# Minibinder design against a DUF1127 domain-containing protein

The target is a DUF1127 domain-containing protein from Rhodobacterales.

Target sequence: MTATRSHSRLDVFLEAGRRFLQQKRADAQEAIARYKVYSATKAELSSLSDRSLRDLGIPRSSIRRLALEAAYGL

Starting binder sequence: MSLAELYILAMLMDIGYGLEQALEQFGPEAARRYARVELAEVMALFPPDSDDAFREGAQAVADDMKEDSPEAARIFERAFDEVMRERRRARRQ

Folding the sequences together gives this model.
């Protein structure tokens, strides 16, 4: 038996599981970053007065779309 | 909000966005199918202890979606309820 044969079916399974979880952690970090951009942008625009929104040319009905564009790069 | 709750909410928001894109580009059946697949995949990563966080997050995402699309929100809510029922049924096996 060589050292490479110590990679049993259990070892292969555990390594695949670890790689799957690492990918899911990276995906989670990206999702959290997108959520933070979305929520901050939506909150900031929603807090503006009607006068301020008018000065920027932003209808309140477009605030969600703009926050999505900020988060997802539309 | 805990880190796990934040992660769940963020992943659910991503699915809601993808559902809206699928609805726009491919129609309601495609959106439903997309949502069911993605919800099942994400929820499978967590034990039953997280079910309440998923319910709260799904309601928050659906409520947010209603601002632009009541249809998308309904599809999301129904897909979530279906996946949660299947998850709970599988657990009793």
């Amino acid at each position: 038996m060589t050292a490479t044969r110590s990679h049993s079916r259990l070892d292969v399974f555990l390594e695949a599981g670890r790689r799957f979880l690492q990918q899911k952690r990276a995906d989670a970090q990206e999702a959290i970053a997108r959520y933070k951009v979305y929520s901050a942008t939506k909150a900031e625009l929603s807090s503006l007065s009607d006068r301020s929104l008018r000065d920027l040319g932003i209808p309140r009905s477009s605030i969600r779309r703009l926050a999505l564009e900020a988060a997802y790069g539309l | 909000m805990s880190l796990a709750e934040l992660y769940i909410l963020a992943m659910l928001m991503d699915i809601g966005y993808g559902l809206e894109q699928a609805l726009e580009q491919f129609g309601p059946e495609a959106a439903r199918r997309y949502a069911r697949v993605e919800l099942a995949e994400v929820m499978a990563l967590f034990p039953p202890d997280s079910d309440d966080a998923f319910r709260e997050g799904a309601q928050a995402v659906a409520d947010d979606m209603k601002e632009d699309s009541p249809e998308a929100a309904r599809i999301f809510e129904r897909a979530f309820d279906e996946v949660m029922r299947e998850r709970r049924r599988a657990r009793r096996q």

All structures and binding effects described here are computed predictions, not measurements.

Trial 1. The starting binder is the first template, the best design so far against which each swap is judged. A10L enlarges a helix 1 alanine that rests on target A31 and I32. Think of A10L as a major downgrade to predicted binding. The variant has no reliable docking position, probably because the helices sit too close here to admit a leucine.

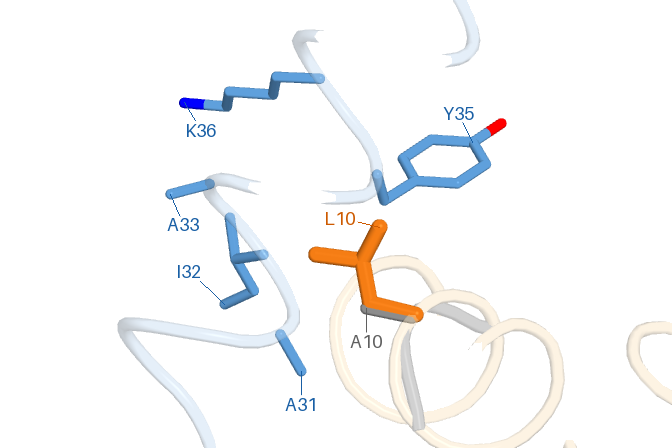
A10L overlaid on the template's pose near target A31 and I32, with the old side chain gray, the new one orange and target residues blue. Dashes in these pictures mark polar contacts in a single prediction; the text counts only contacts that most of the models share.

Trial 2. L6M/E20V changes two helix 1 residues: L6 lies against target I32 and Y35, and E20 forms a salt bridge with target R64. Under this pair, predicted binding is much worse. No clear binding arrangement emerges. Valine cannot pair with arginine and methionine may fit less snugly than leucine, so either swap could be responsible.

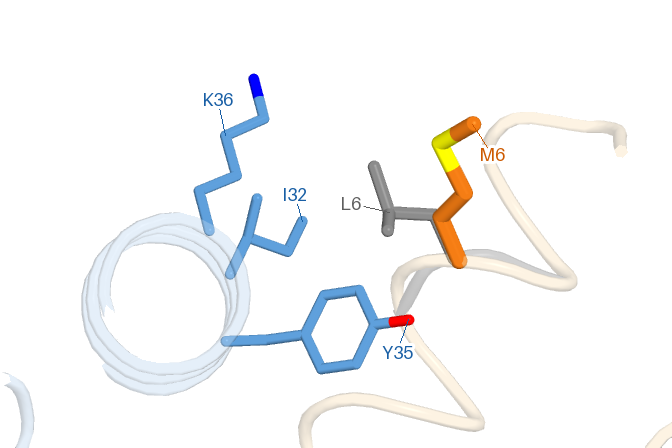
L6M overlaid on the template's pose, with target I32, Y35 and K36.

Trial 3. L6K replaces the leucine touching target I32 and Y35 with lysine. When it comes to L6K, modelled binding gets far worse. The binder cannot be placed with confidence. A positive charge probably suits this hydrophobic patch poorly, especially with target K36 nearby.

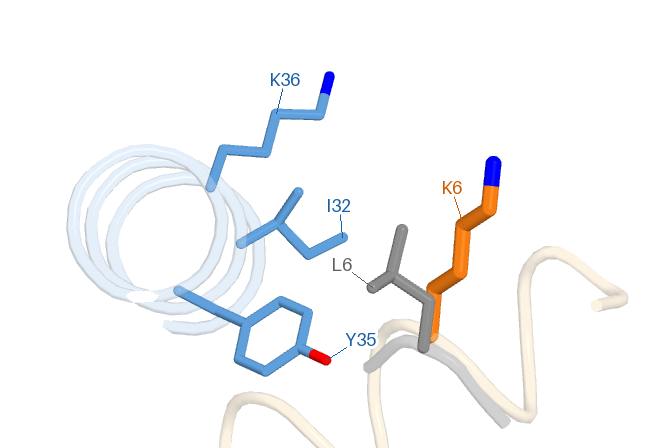
L6K beside target I32, Y35 and K36.

Trial 4. A10L/D68M alters the alanine facing target A31 and I32, plus a helix 3 aspartate that pairs with target R64. In this variant, the computed interaction is greatly weakened. The docking is uncertain, as with A10L alone, so the effect of removing the charge at position 68 cannot be read.

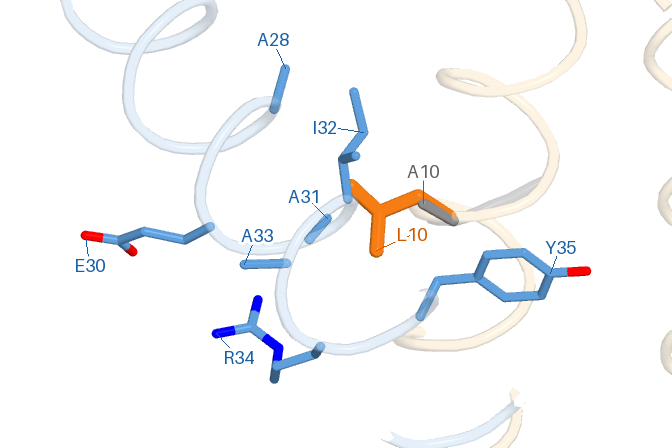
A10L superimposed on the template's pose, with target A31, I32 and Y35.

Trial 5. L9F puts an aromatic ring where a helix 1 leucine leans on target Y35. Think of it as a downgrade to expected binding. F9 still meets that tyrosine, so the contacts do not explain the loss.

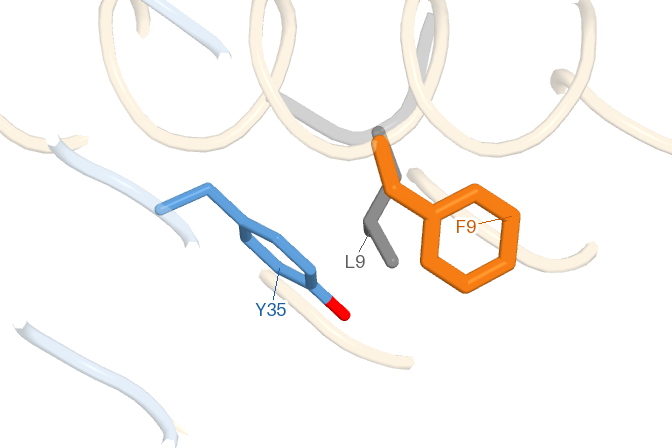
L9F next to target Y35.

Trial 6. L3I/L6F swaps two leucines early in helix 1: L3 only grazes target I32, while L6 sits against target I32 and Y35. Under these swaps, modelled binding is far worse. No dependable complex results. Phenylalanine may be too bulky at the more closely engaged position, though neither swap is tested alone.

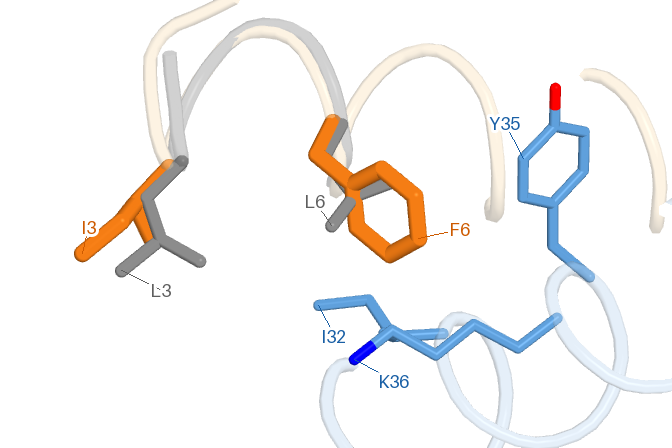
L3I/L6F laid over the template's pose, with target I32, Y35 and K36.

Trial 7. M13W replaces a helix 1 methionine nestled among target Y35, Y38 and Y72. Now, with M13W, predicted binding gets better, and this variant becomes the template. W13 keeps those tyrosines and also reaches target R34 and L68. Elsewhere, binder M11 gains packing against target A28, and binder D64 against target R64. An aromatic ring probably fills this tyrosine-lined site better than a slender methionine.

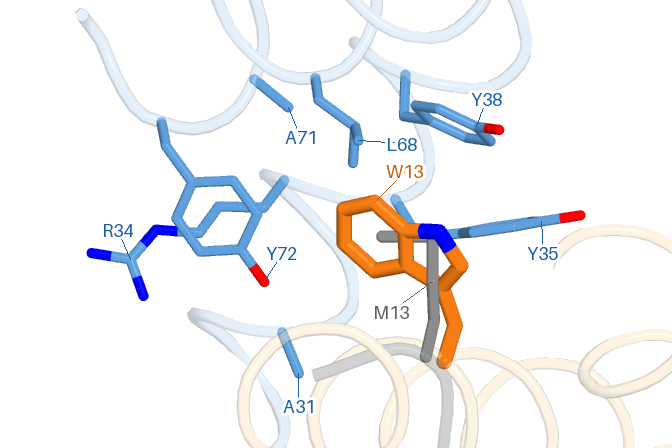
M13W among target R34, Y35, Y38, L68 and Y72.

Trial 8. Y17V shrinks a helix 1 tyrosine that contacts target L68 and Y72. In the Y17V variant, the modelled interaction is strengthened, so the template now carries M13W/Y17V. V17 retains only target Y72, and binder Q21 comes to rest on target L74. However, binder W13 loses target R34 and L68, and binder M11 loses target A28. A compact side chain may ease crowding one turn from the tryptophan, but the contacts alone do not account for the gain.

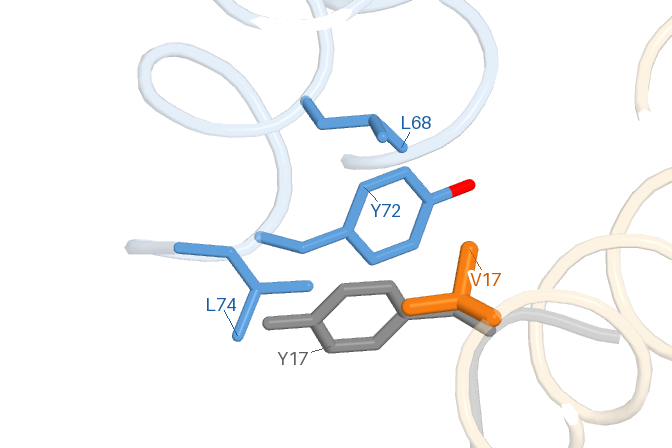
Y17V with target L68, Y72 and L74.

Trial 9. L9H brings a polar ring to the leucine position facing target Y35. Think of L9H as a predicted downgrade to binding. H9 keeps that contact, and binder A10 now touches target Y35 too. Since phenylalanine also falls short, this spot may prefer leucine's aliphatic shape to a flat ring.

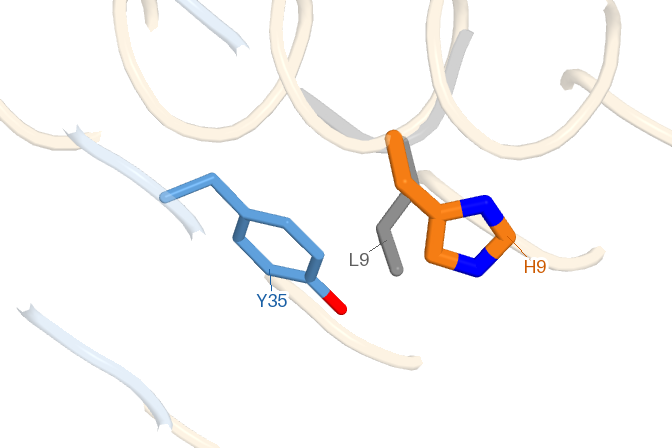
L9H beside target Y35.

Trial 10. A10D/W13M puts a charge where alanine meets target A31 and I32, and restores methionine where tryptophan meets target Y35, Y38 and Y72. Under this combination, computed binding is much worse. The binder finds no convincing placement. Burying aspartate in a tight, nonpolar spot is probably costly, but the other swap undoes an earlier gain and may contribute.

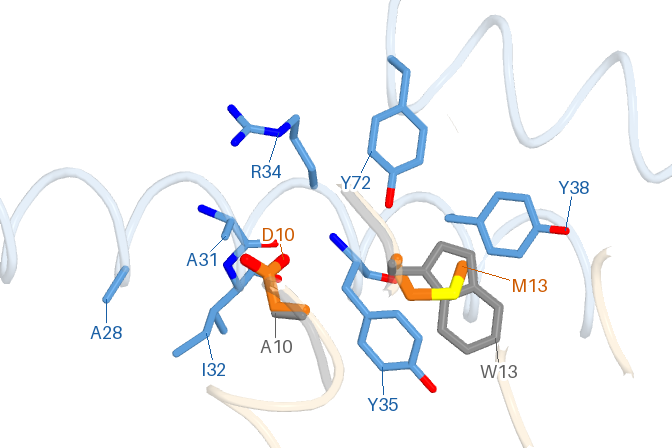
A10D/W13M overlaid on the template's pose, with target A31, I32, Y35, Y38 and Y72.

Trial 11. Y7A removes the ring of a helix 1 tyrosine lying on target A28. When it comes to Y7A, predicted binding drops sharply. The complex is no longer well defined. A large binder side chain may be needed to reach the small target alanine.

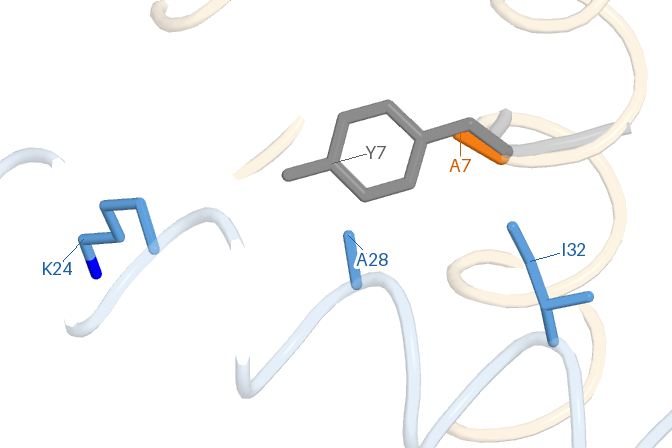
Y7A superimposed on the template's pose, with target K24, A28 and I32.

Trial 12. L6F/D64E changes the leucine on target I32 and Y35, along with a helix 3 aspartate. Binder D64 hydrogen-bonds to target Y38, forms salt bridges with target K42 and R64, and lies against Y38 and R64, with a backbone hydrogen bond to the latter. In this variant, the predicted interaction is severely weakened. No reliable pose remains. Both replacements are larger and could disturb a close fit, but their effects cannot be separated.

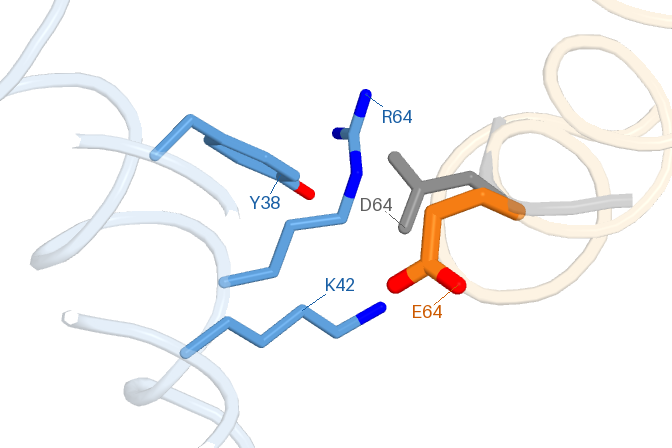
D64E laid over the template's pose, with target Y38, K42 and R64.

Trial 13. D64Y exchanges the aspartate linking target Y38, K42 and R64 for tyrosine. Think of it as a steep downgrade to computed binding. The binder's position becomes uncertain, likely because a bulky, neutral ring cannot replace a small carboxylate between positive side chains.

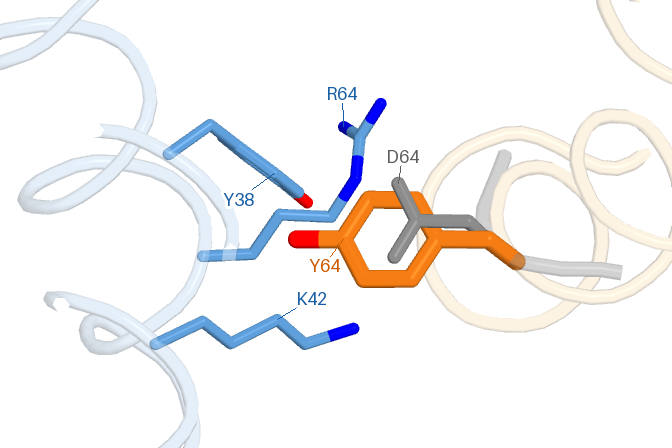
D64Y overlaid on the template's pose, with target Y38, K42 and R64.

Trial 14. E67D shortens a helix 3 glutamate that forms a salt bridge with target K42. Under E67D, predicted binding is far worse. D67 makes no lasting contact with the target. The charge is unchanged, which suggests that glutamate's extra methylene is needed to reach the lysine.

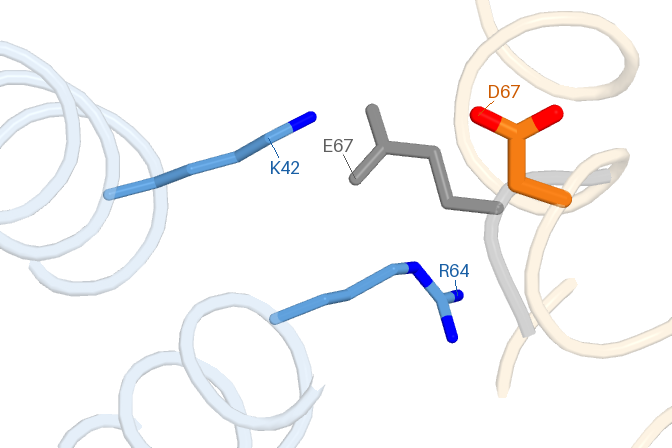
E67D with target K42 and R64.

Trial 15. L3E/D68N adds a charge where leucine brushes target I32 and neutralizes the aspartate paired with target R64. Now, with these swaps, modelled binding gets much worse. E3 has no consistent partner, and N68 touches target R64 without a salt bridge. Losing that charge pair is a plausible cause, although L3E may also matter.

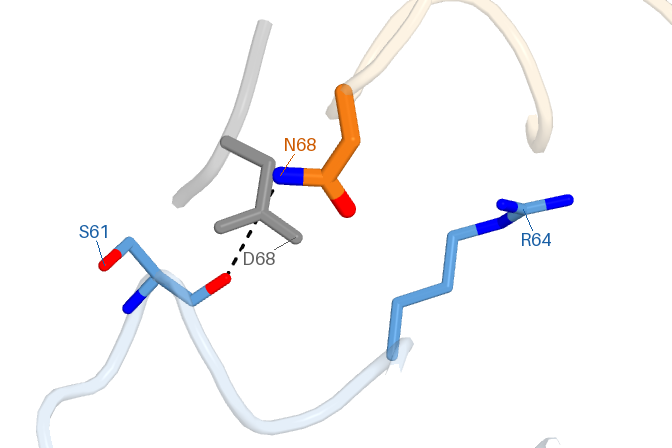
D68N near target S61 and R64.

Trial 16. Q21G removes a helix 1 side chain that rests on target L74. In the Q21G variant, the computed interaction is roughly preserved, and the template keeps Q21. Glycine gives up that contact, while binder E67 gains packing against target R64. The contact with this loop residue of the target seems to contribute little.

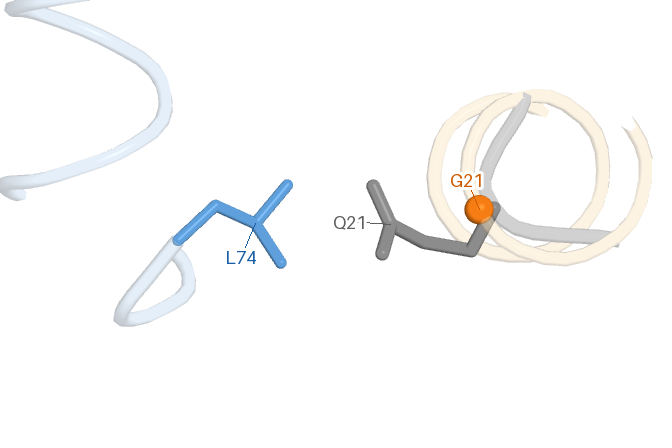
Q21G beside target L74.

Trial 17. L6K/E67D changes both the leucine against target I32 and Y35 and the glutamate paired with target K42. Think of the pair as a large downgrade to predicted binding. K6 only skims target I32, and D67 has no stable partner. Each swap is damaging alone, and neither appears to compensate for the other.

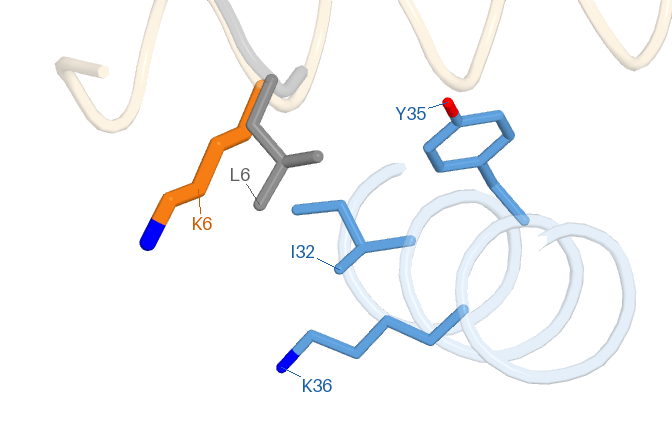
L6K with target I32, Y35 and K36.

Trial 18. W13F/A44I changes the tryptophan among target Y35, Y38 and Y72, plus a helix 2 alanine with no regular target contact. Under W13F/A44I, predicted binding is better, and both swaps enter the template. F13 holds the tyrosines and adds target L68, while I44 still has no regular contact. Binder D14 gains a hydrogen bond to target Y72, and binder M11 and L45 meet target A28 and K24, respectively, although binder L6 loses target Y35. The smaller ring may let helix 1 seat better, but an indirect effect of A44I is also possible.

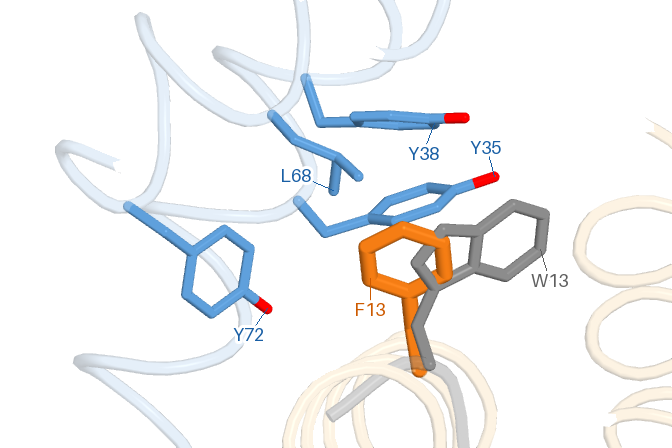
W13F among target Y35, Y38, L68 and Y72.

Trial 19. V17E places an acid where valine touches target Y72. When it comes to V17E, expected binding gets far worse. No trustworthy docking is found. Unlike valine or tyrosine, glutamate brings a charge, which probably fits poorly near target L68, Y72 and L74.

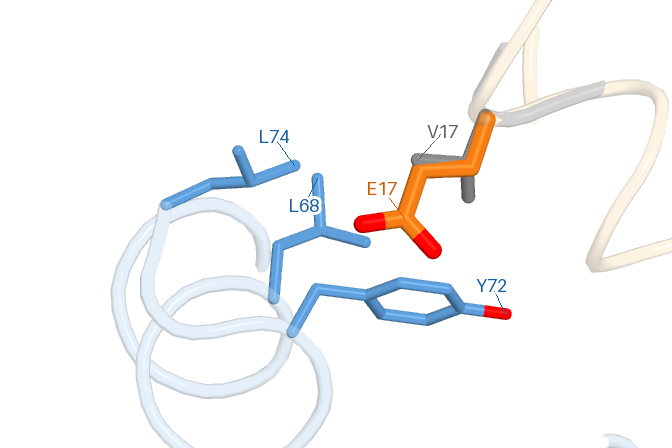
V17E superimposed on the template's pose, with target L68, Y72 and L74.

The best design overall is the template from trial 18. It carries M13F/Y17V/A44I relative to the start and is predicted to bind far better, with a confidently modelled interface.

Final binder sequence: MSLAELYILAMLFDIGVGLEQALEQFGPEAARRYARVELAEVMILFPPDSDDAFREGAQAVADDMKEDSPEAARIFERAFDEVMRERRRARRQ

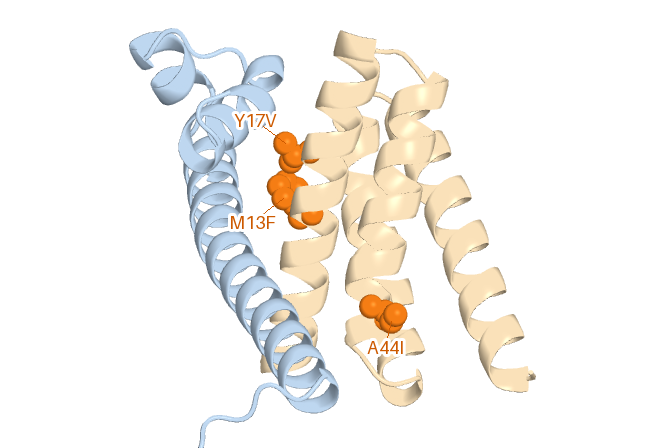
The whole final complex, with the target pale blue, the binder pale orange and the M13F/Y17V/A44I side chains as orange spheres.

For this target, the predictions favor a closely fitted hydrophobic face on binder helix 1. Position 13 does best with an aromatic ring among target Y35, Y38 and Y72, and position 17 with a compact, nonpolar valine. Toward target A28, A31, I32 and Y35, the favored residues are a large Y7, a small A10 and leucines at 6 and 9. The predictions argue against bulk at 10, rings at 9, truncation at 7 and charge at 6, 17 and probably 10.

Around that face, the predictions favor acids opposite the target's basic residues. In the final model, binder D14 pairs with target R34, binder E41 with target K24, binder D64 and E67 with target K42, and binder E20, D64 and D68 with target R64. The clearest evidence is on helix 3, where size appears to matter along with charge: avoid a bulky, neutral replacement for D64, and keep the full reach of glutamate at 67.